# Fitting a nanobody to a hydrophobic patch with a charged rim

An exposed hydrophobic patch on a β-sheet poses two problems at once. A binder must cover the nonpolar side chains closely enough to exclude water, and it must accommodate the charges around them. The site considered here, on a DUF5839 family protein from *Liquorilactobacillus hordei*, is such a patch, bordered by lysines and an aspartate. All structures and binding outcomes below come from computation, and none has been measured.

Target sequence: MYTSINTILAKHLANDKIYMWFIPKGIGRSRAKIGKIAYVATTHGTKTVKIVGVANVKHASKKFKNVFKILD

Starting nanobody (VHH) sequence: QVQLQESGGGLVQAGGSLRLSCAASGRTSSINSMGWFRQAPGKEREFVATVSWSLGPTVYADFVKGRFTLSRDNAKNMVYLQMNSLKPEDTAVYYCGADIGEEMSMRASDYAYWGQGTQVTVSS

The two are predicted to dock like this:
Amino acid sequence: MYTSINTILAKHLANDKIYMWFIPKGIGRSRAKIGKIAYVATTHGTKTVKIVGVANVKHASKKFKNVFKILD
Amino acid sequence: QVQLQESGGGLVQAGGSLRLSCAASGRTSSINSMGWFRQAPGKEREFVATVSWSLGPTVYADFVKGRFTLSRDNAKNMVYLQMNSLKPEDTAVYYCGADIGEEMSMRASDYAYWGQGTQVTVSS
Repeated sequence: MYTSINTILAKHLANDKIYMWFIPKGIGRSRAKIGKIAYVATTHGTKTVKIVGVANVKHASKKFKNVFKILD
Repeated sequence: QVQLQESGGGLVQAGGSLRLSCAASGRTSSINSMGWFRQAPGKEREFVATVSWSLGPTVYADFVKGRFTLSRDNAKNMVYLQMNSLKPEDTAVYYCGADIGEEMSMRASDYAYWGQGTQVTVSS
């Protein structure tokens, strides 16, 4: 069964803590794959993260800050 | 404090399946995430999988490659690790850990509470 995704689980490159970000429609959710790099919103501005998981989380847009871009 | 108890380990032939369970008790409201780690003889404890307690998303180690599925039952304070397509290199003691921090983690040192472990042995 194909499950749509709206959330990445990712870590900053320098540590193993895992955080979650919402993937807005239109930025290429299909490119959200484990191992890819993304630019994400944080309280300290835009940061680079490595994707370690993907998910579909209810109300993710209200829970998490946005992914801005998913790199190839 | 949180107490964790693993069960479900055993001996299985390669290609077989096992389902591990981890029961949490005590101050379980403090749990942020629950995870599985494994330790084979002569090796360091290795991350297998973790799940967000309140939200449900999971992260798996690369070697899992879809063979294991981590799930939770918050009403019973349980997590389960369904292990399919088992290989001899999966042989290890499997430990359940509870992380009470604010973020999930792949690093064993970030987990505050541990069970005693359950042995999984996969024969060729």

Residues are numbered sequentially along each chain, without an antibody numbering scheme. In the starting model, the binder's CDR2 loop lays Leu55, Pro57 and Val59 across a surface that includes target Leu9, Ile18, Met20 and Val52. Its CDR3 loop runs alongside target Asp16 through Tyr19, pairing backbone with backbone. Each design is made from, and compared with, the best one so far, called the working design.

## 1. Pro57Met, Thr58Met and Met106Trp

Binder Pro57 rests on target Leu9, Met20, Ala55 and Val57, and Thr58 grazes Leu9. Binder Met106 lies against target Asp16, Ile18 and Val52, with a backbone hydrogen bond to Asp16.

Predicted binding is far weaker, and the changes are dropped. The model finds no reliable placement for the nanobody. Crowding by larger side chains is plausible, but no single change can be blamed.

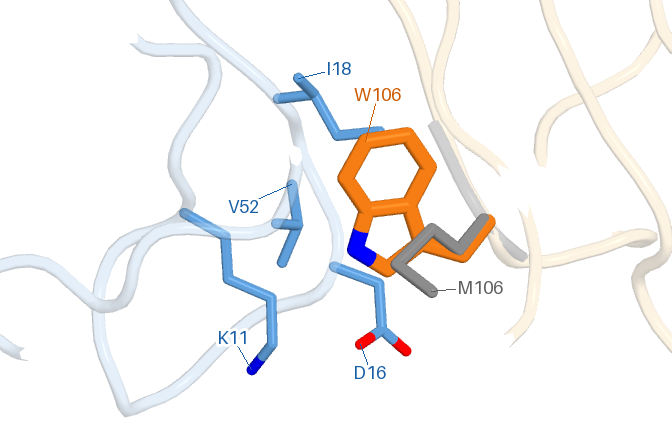
Met106Trp overlaid on the earlier pose, with the old side chain gray, the new one orange, and target Lys11, Asp16, Ile18 and Val52 blue. Throughout, dashed lines are the polar contacts of just the one model drawn; some don't hold up in repeat predictions, and the text doesn't count them.

## 2. Glu103Tyr and Met106Phe

Two aromatic rings enter CDR3, replacing Glu103, which touches target Lys17 and Tyr19, and Met106, which touches target Asp16, Ile18 and Val52.

This is a much poorer predicted binder and is set aside. Its pose is too uncertain to show what either ring does.

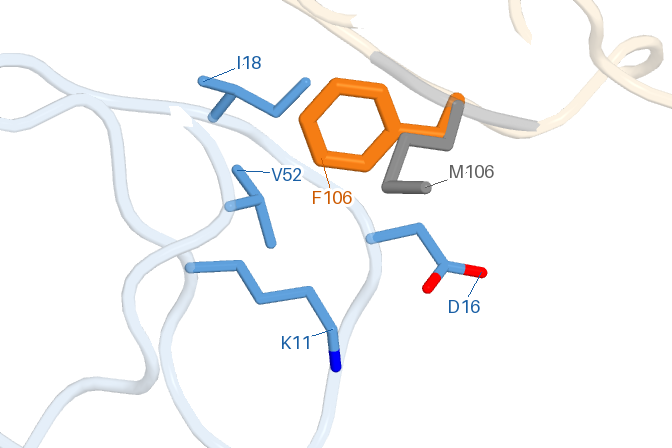
Met106Phe overlaid on the earlier pose, near target Lys11, Asp16, Ile18 and Val52.

## 3. Glu103Tyr

Here only the binder glutamate lying against target Lys17 and Tyr19 is replaced.

Predicted affinity is essentially unchanged, so the starting sequence remains the working design. Tyrosine keeps both neighbors, although binder Asp110 loses its salt bridge to target Lys17. Since the tyrosine is tolerated alone, Met106Phe is the likely source of the loss in design 2.

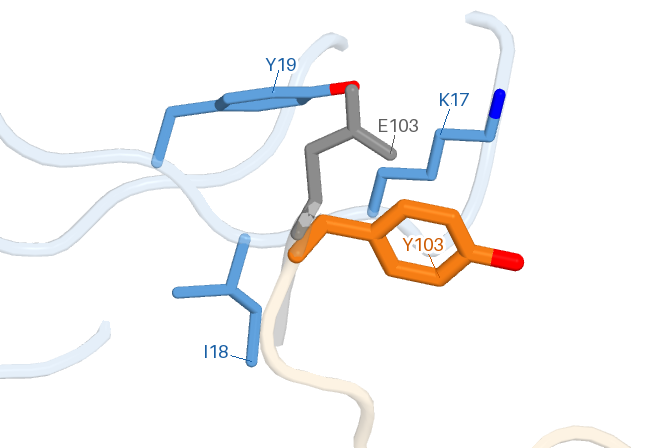
Glu103Tyr beside target Lys17, Ile18 and Tyr19.

## 4. Glu103Trp, Met104Leu and Ser105Lys

Binder Glu103 contacts target Lys17 and Tyr19. Met104 covers target Leu9 and Ile18 and pairs with the Ile18 backbone, while Ser105 hydrogen-bonds to the backbone of target Asp16.

The combination is computed to be highly unfavorable and is discarded. No dependable pose emerges. Branched leucine may fit less well than methionine, or the added lysine may be repelled by this lysine-rich target, but the effects cannot be separated.

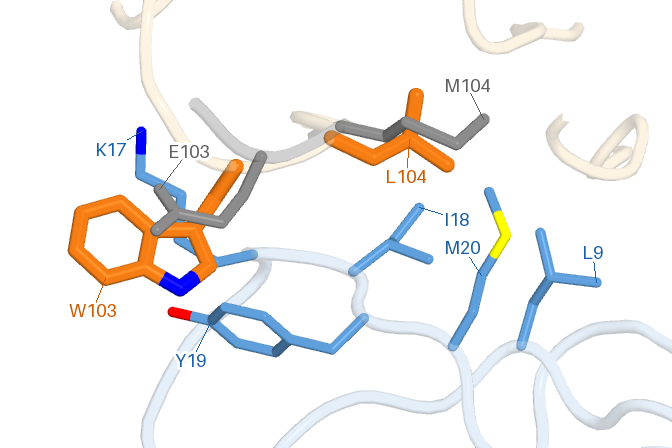
Met104Leu and Glu103Trp overlaid on the earlier pose, with target Leu9, Lys17, Ile18, Tyr19 and Met20.

## 5. Thr58Val

Binder Thr58, which only brushes target Leu9, trades its hydroxyl for a methyl group.

Predicted binding stays about the same, and threonine is retained. Valine makes no persistent target contact, suggesting that this side chain contributes little to the interface.

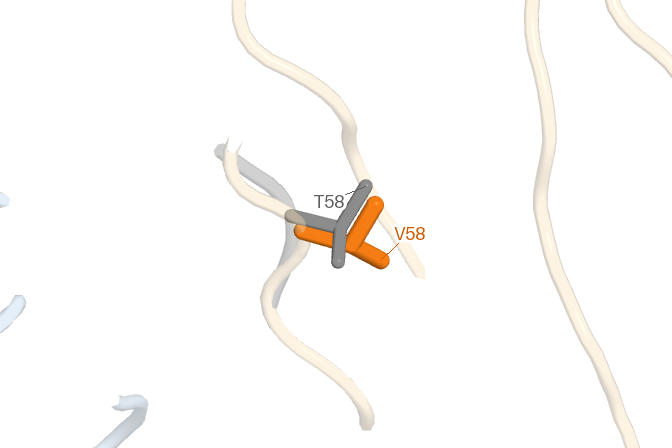
Thr58Val, with no target residue near enough to draw.

## 6. Arg107Tyr

Binder Arg107 makes only glancing contact with target Asp16.

With tyrosine, predicted affinity is far lower, so arginine stays. The complex no longer has a well-defined pose. The slight original contact does not explain so large a loss, though a positive charge near Asp16 may matter even without close packing.

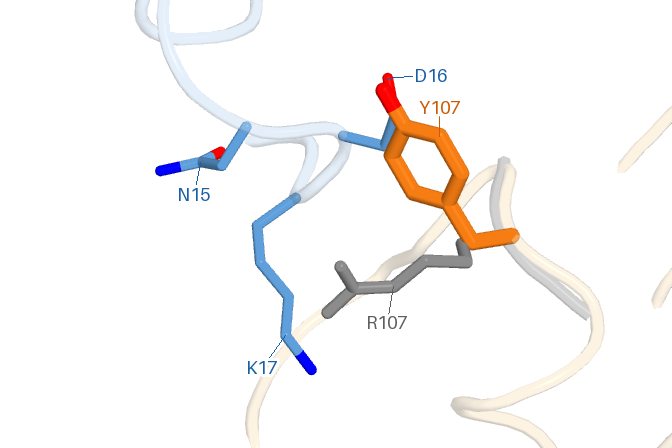
Arg107Tyr overlaid on the earlier pose, near target Asn15, Asp16 and Lys17.

## 7. Met106Ala

This change trims to a methyl group the binder side chain that lies on target Asp16, Ile18 and Val52.

Predicted binding is much weaker, with no trustworthy pose, and the change is rejected. Alanine probably leaves nonpolar surface uncovered. Together with the aromatic replacements, this suggests that the position needs both the reach and the flexibility of methionine.

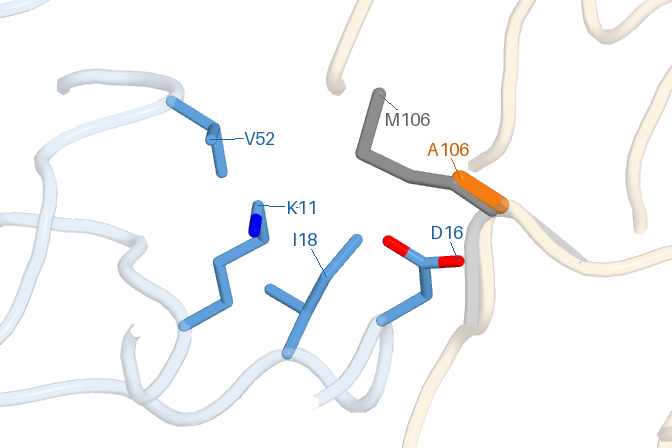
Met106Ala overlaid on the earlier pose, with target Lys11, Asp16, Ile18 and Val52.

## 8. Pro57Leu and Arg107Tyr

Binder Pro57 sits among target Leu9, Met20, Ala55 and Val57, while Arg107 skims target Asp16.

The pair gives a far poorer predicted binder and is not kept. Its placement is unresolved. Because Arg107Tyr alone does comparable damage, this design says little about leucine at position 57.

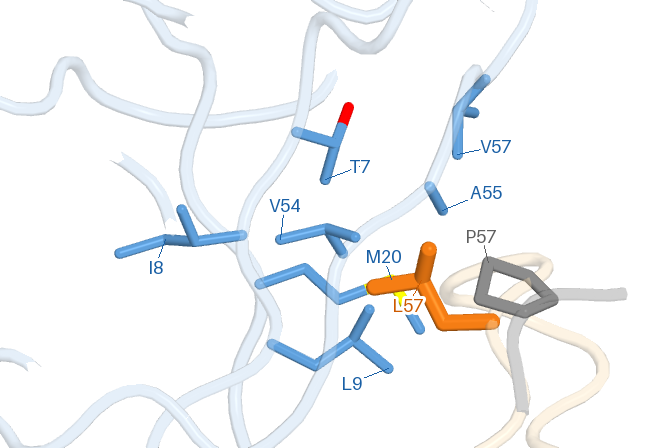
Pro57Leu overlaid on the earlier pose, among target residues including Leu9, Met20, Ala55 and Val57.

## 9. Ser52Asn, Glu102Pro and Glu103Tyr

In the binder, Ser52 just reaches target Met20, Glu102 has no lasting target contact, and Glu103 leans on target Lys17 and Tyr19.

Predicted affinity is higher, and all three changes enter the working design. Asn52 now presses against Met20, Tyr103 keeps the glutamate's neighbors, and binder Arg107 settles onto target Asp16. The Met106 backbone bond to Asp16 and the Asp110 salt bridge to Lys17 are lost. As Glu103Tyr alone is neutral, the gain may come from closer packing at position 52 or from a stiffer, less acidic CDR3.

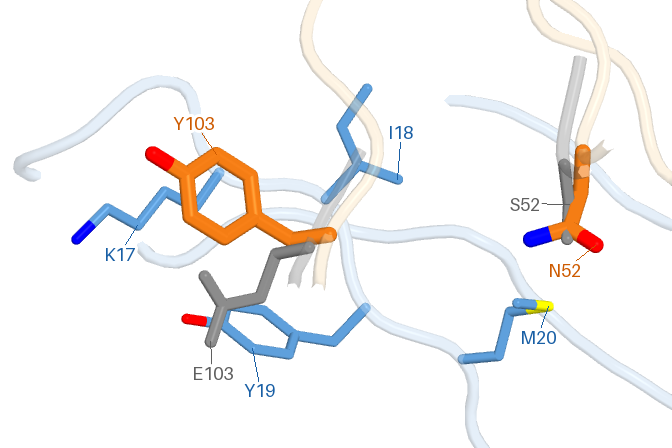
Glu103Tyr and Ser52Asn with target Lys17, Ile18, Tyr19 and Met20.

## 10. Pro57Val and Tyr103Glu

Binder Pro57 touches target Leu9, Met20, Ala55 and Val57. Tyr103, against target Lys17 and Tyr19, reverts to glutamate.

Predicted binding is weaker, and neither change is adopted. The new valine misses target Val57, and the glutamate touches only Tyr19. The two polar bonds lost in design 9 return, but binder Leu55 leaves target Lys63 and Arg107 comes off Asp16. The restored bonds apparently do not offset the reduced packing or the added negative charge.

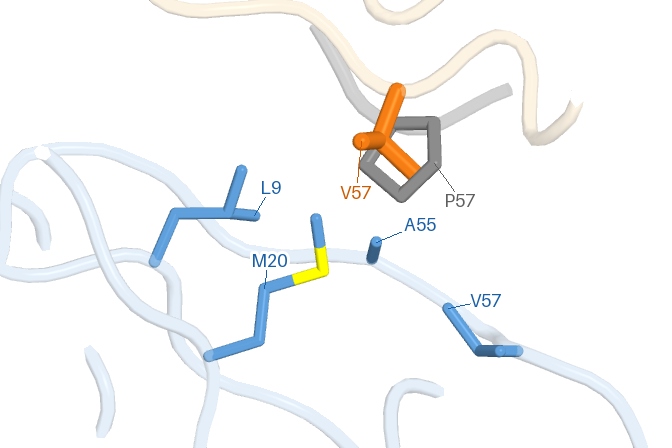
Pro57Val against target Leu9, Met20, Ala55 and Val57.

## 11. Thr58Ala, Ile100Thr and Tyr103Gln

Binder Thr58 grazes target Leu9 and Gly53, Ile100 has no regular target partner, and Tyr103 contacts target Lys17 and Tyr19.

The set is computed to be roughly neutral, leaving the working design as it is. Ala58 and Thr100 make no stable contact, and Gln103 keeps only Tyr19. Binder Met106 regains its backbone bond and packing at target Asp16 and Val52, while Pro57 loses target Val57 and Arg107 loses Asp16. These shifts may simply cancel.

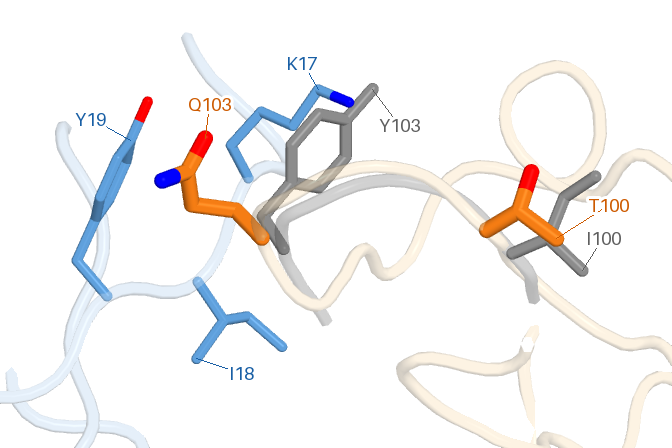
Tyr103Gln and Ile100Thr, shown with target Lys17, Ile18 and Tyr19.

## 12. Val59Trp

Binder Val59 nestles against target Leu9, Ile18 and Val52.

Tryptophan makes predicted affinity much lower and is rejected. No reliable pose remains. The indole is probably too large for this space, however well its hydrophobicity matches the surroundings.

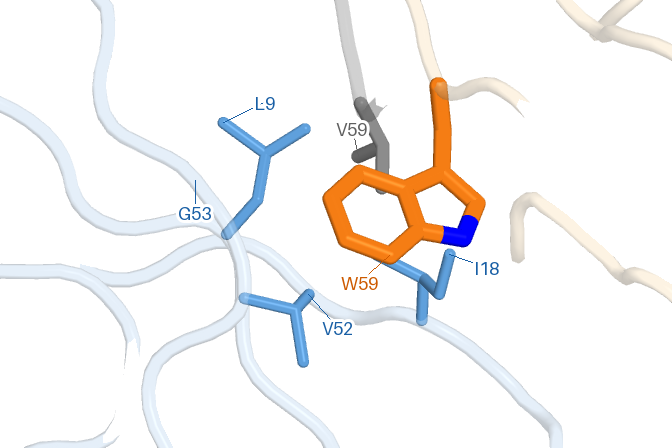
Val59Trp with target Leu9, Ile18, Val52 and Gly53.

## 13. Pro57Ile and Val59Pro

Both binder residues touch target Leu9. Pro57 also covers target Met20, Ala55 and Val57, and Val59 covers Ile18 and Val52.

The result is a far poorer predicted binder, which is dropped. Its contacts cannot be assigned with confidence. Proline restricts the backbone, so removing one and adding another may reshape CDR2.

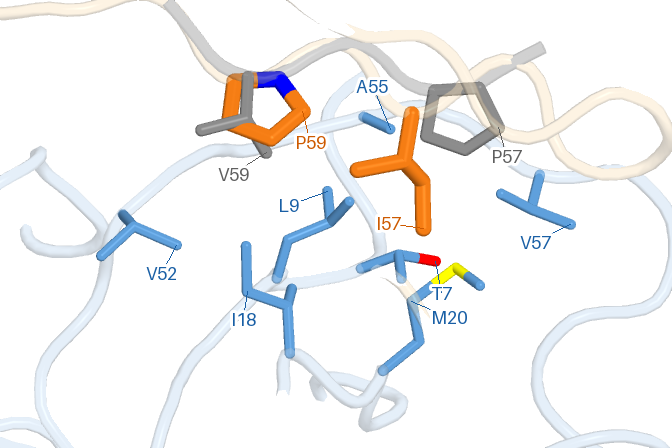
Pro57Ile and Val59Pro overlaid on the earlier pose, with target residues including Leu9, Ile18, Met20 and Val52.

## 14. Asp99Asn

Binder Asp99 has no sustained contact with the target. Asparagine preserves its size while removing its charge.

Predicted binding is far stronger, and the change joins the working design. Asn99 makes no sustained contact either, so direct interactions do not explain the gain. Losing a negative charge may alter the conformation that CDR3 prefers.

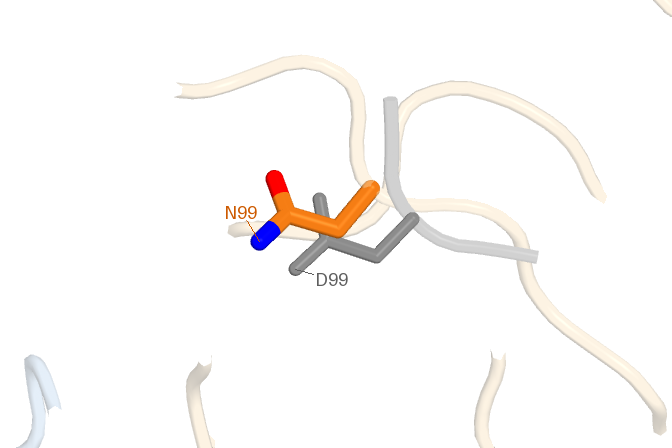
Asp99Asn, with no target residue within drawing distance.

## 15. Pro102Ala and Asp110Asn

At this stage, binder Pro102 lightly touches target Tyr19, and Asp110 only brushes target Lys17.

The pair is computed to be favorable, and both changes are carried forward. Ala102 still grazes Tyr19, Asn110 has no persistent partner, and binder Val59 loses contact with target Ile18. These contacts do not account for the improvement, which could reflect a more relaxed loop or the removal of another acid.

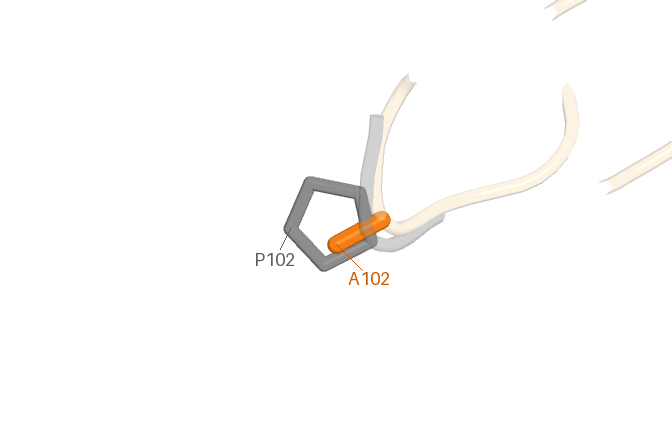
Pro102Ala, with no target residue close enough to appear.

## 16. Leu55Tyr, Val59Ile and Ser105Asn

Binder Leu55 now rests on target Lys63 and Phe64, and Val59 on target Leu9 and Val52. Ser105 skims target Asp16 and Ile18.

Predicted affinity is far lower, so the working design stands. Yet Tyr55 adds target Met20 and Val57, Ile59 exchanges Val52 for Ile18, and Asn105 hydrogen-bonds to the Asp16 backbone. The contacts offer no clear explanation, though three enlarged side chains may introduce strain.

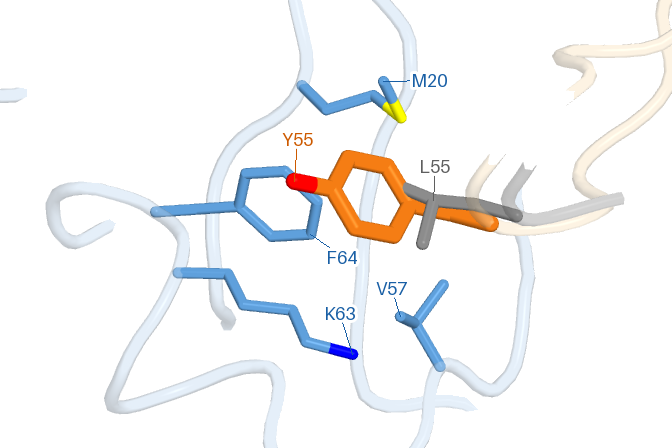
Leu55Tyr among target Met20, Val57, Lys63 and Phe64.

## 17. Ser105Gly and Arg107Lys

Binder Ser105 lies at the fringe of target Asp16 and Ile18. Arg107 lies against Asp16 and now forms a salt bridge with it.

These changes are computed to be strongly unfavorable and are not kept. Both new residues preserve the old contacts, including the salt bridge, so the cause is unclear. Glycine may loosen the loop, or lysine may substitute poorly for arginine's broad guanidinium group.

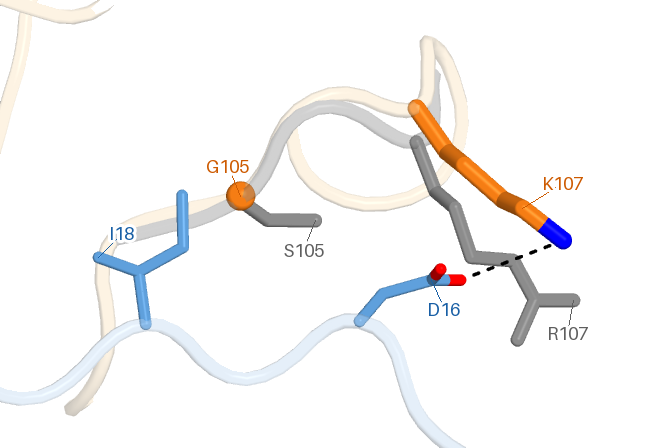
Arg107Lys and Ser105Gly beside target Asp16 and Ile18.

## 18. Val59Ile, Met104Trp and Arg107Asp

Binder Val59 contacts target Leu9 and Val52. Met104 covers target Leu9 and Ile18 and bonds to the Ile18 backbone, while Arg107 pairs with target Asp16.

Predicted binding is much weaker, no credible pose forms, and the changes are discarded. An aspartate facing Asp16 would be repelled, and tryptophan may crowd the backbone pairing, although neither effect is isolated.

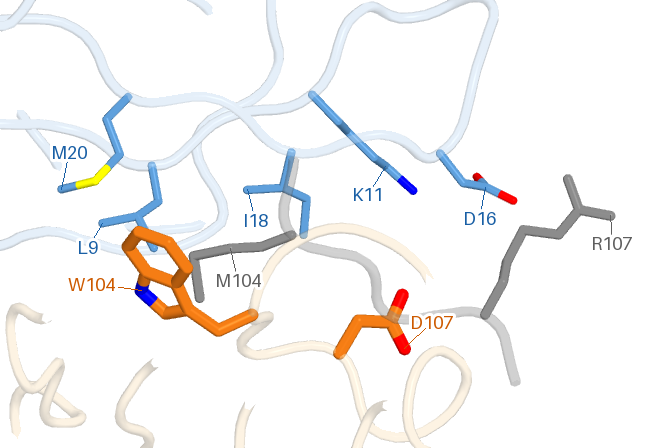
Met104Trp and Arg107Asp overlaid on the earlier pose, with target Leu9, Lys11, Asp16, Ile18 and Met20.

## What the predictions favor

The best overall is design 15, a far better predicted binder than the start, with a confidently modelled interface. It carries Ser52Asn, Asp99Asn, Glu102Ala, Glu103Tyr and Asp110Asn.

Final sequence: QVQLQESGGGLVQAGGSLRLSCAASGRTSSINSMGWFRQAPGKEREFVATVNWSLGPTVYADFVKGRFTLSRDNAKNMVYLQMNSLKPEDTAVYYCGANIGAYMSMRASNYAYWGQGTQVTVSS

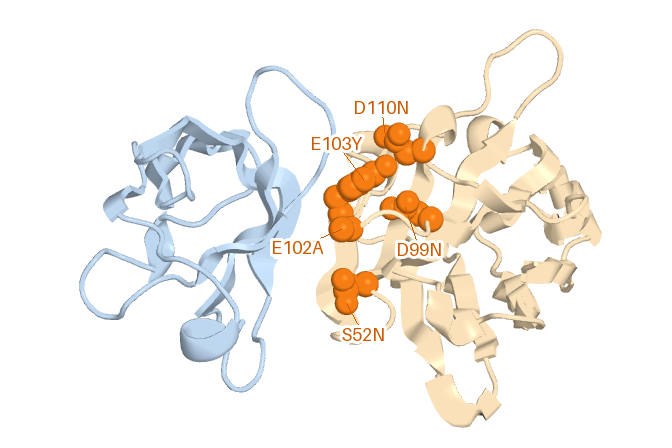
The final complex, with the target pale blue, the binder pale orange, and side chains that differ from the start as orange spheres.

In CDR2, the predictions favor modestly sized nonpolar side chains: Leu55 on target Lys63 and Phe64, Pro57 on target Leu9, Met20, Ala55 and Val57, and Val59 on target Leu9 and Val52. In CDR3, they favor flexible methionines, with Met104 covering target Leu9 and Ile18 and bonding to the Ile18 backbone, and Met106 against target Lys11 and Ile18. Binder Arg107 supplies the countercharge to target Asp16.

Binder position 103 accepts glutamate, tyrosine or glutamine beside target Tyr19, and position 58 tolerates small replacements. Neutral asparagine at binder position 99 gives the only gain traceable to a single change. The other improvements also remove CDR3 acids, although doing so at position 103 alone makes no evident difference.

The clearest things to avoid are tryptophan at binder position 59, alanine or probably an aromatic ring at 106, and tyrosine at 107. Every design that replaces Pro57, Met104 or Ser105 also has weaker predicted binding, though always alongside other changes. Overall, the predictions favor preserving the close nonpolar fit and adjusting the loop residues around it.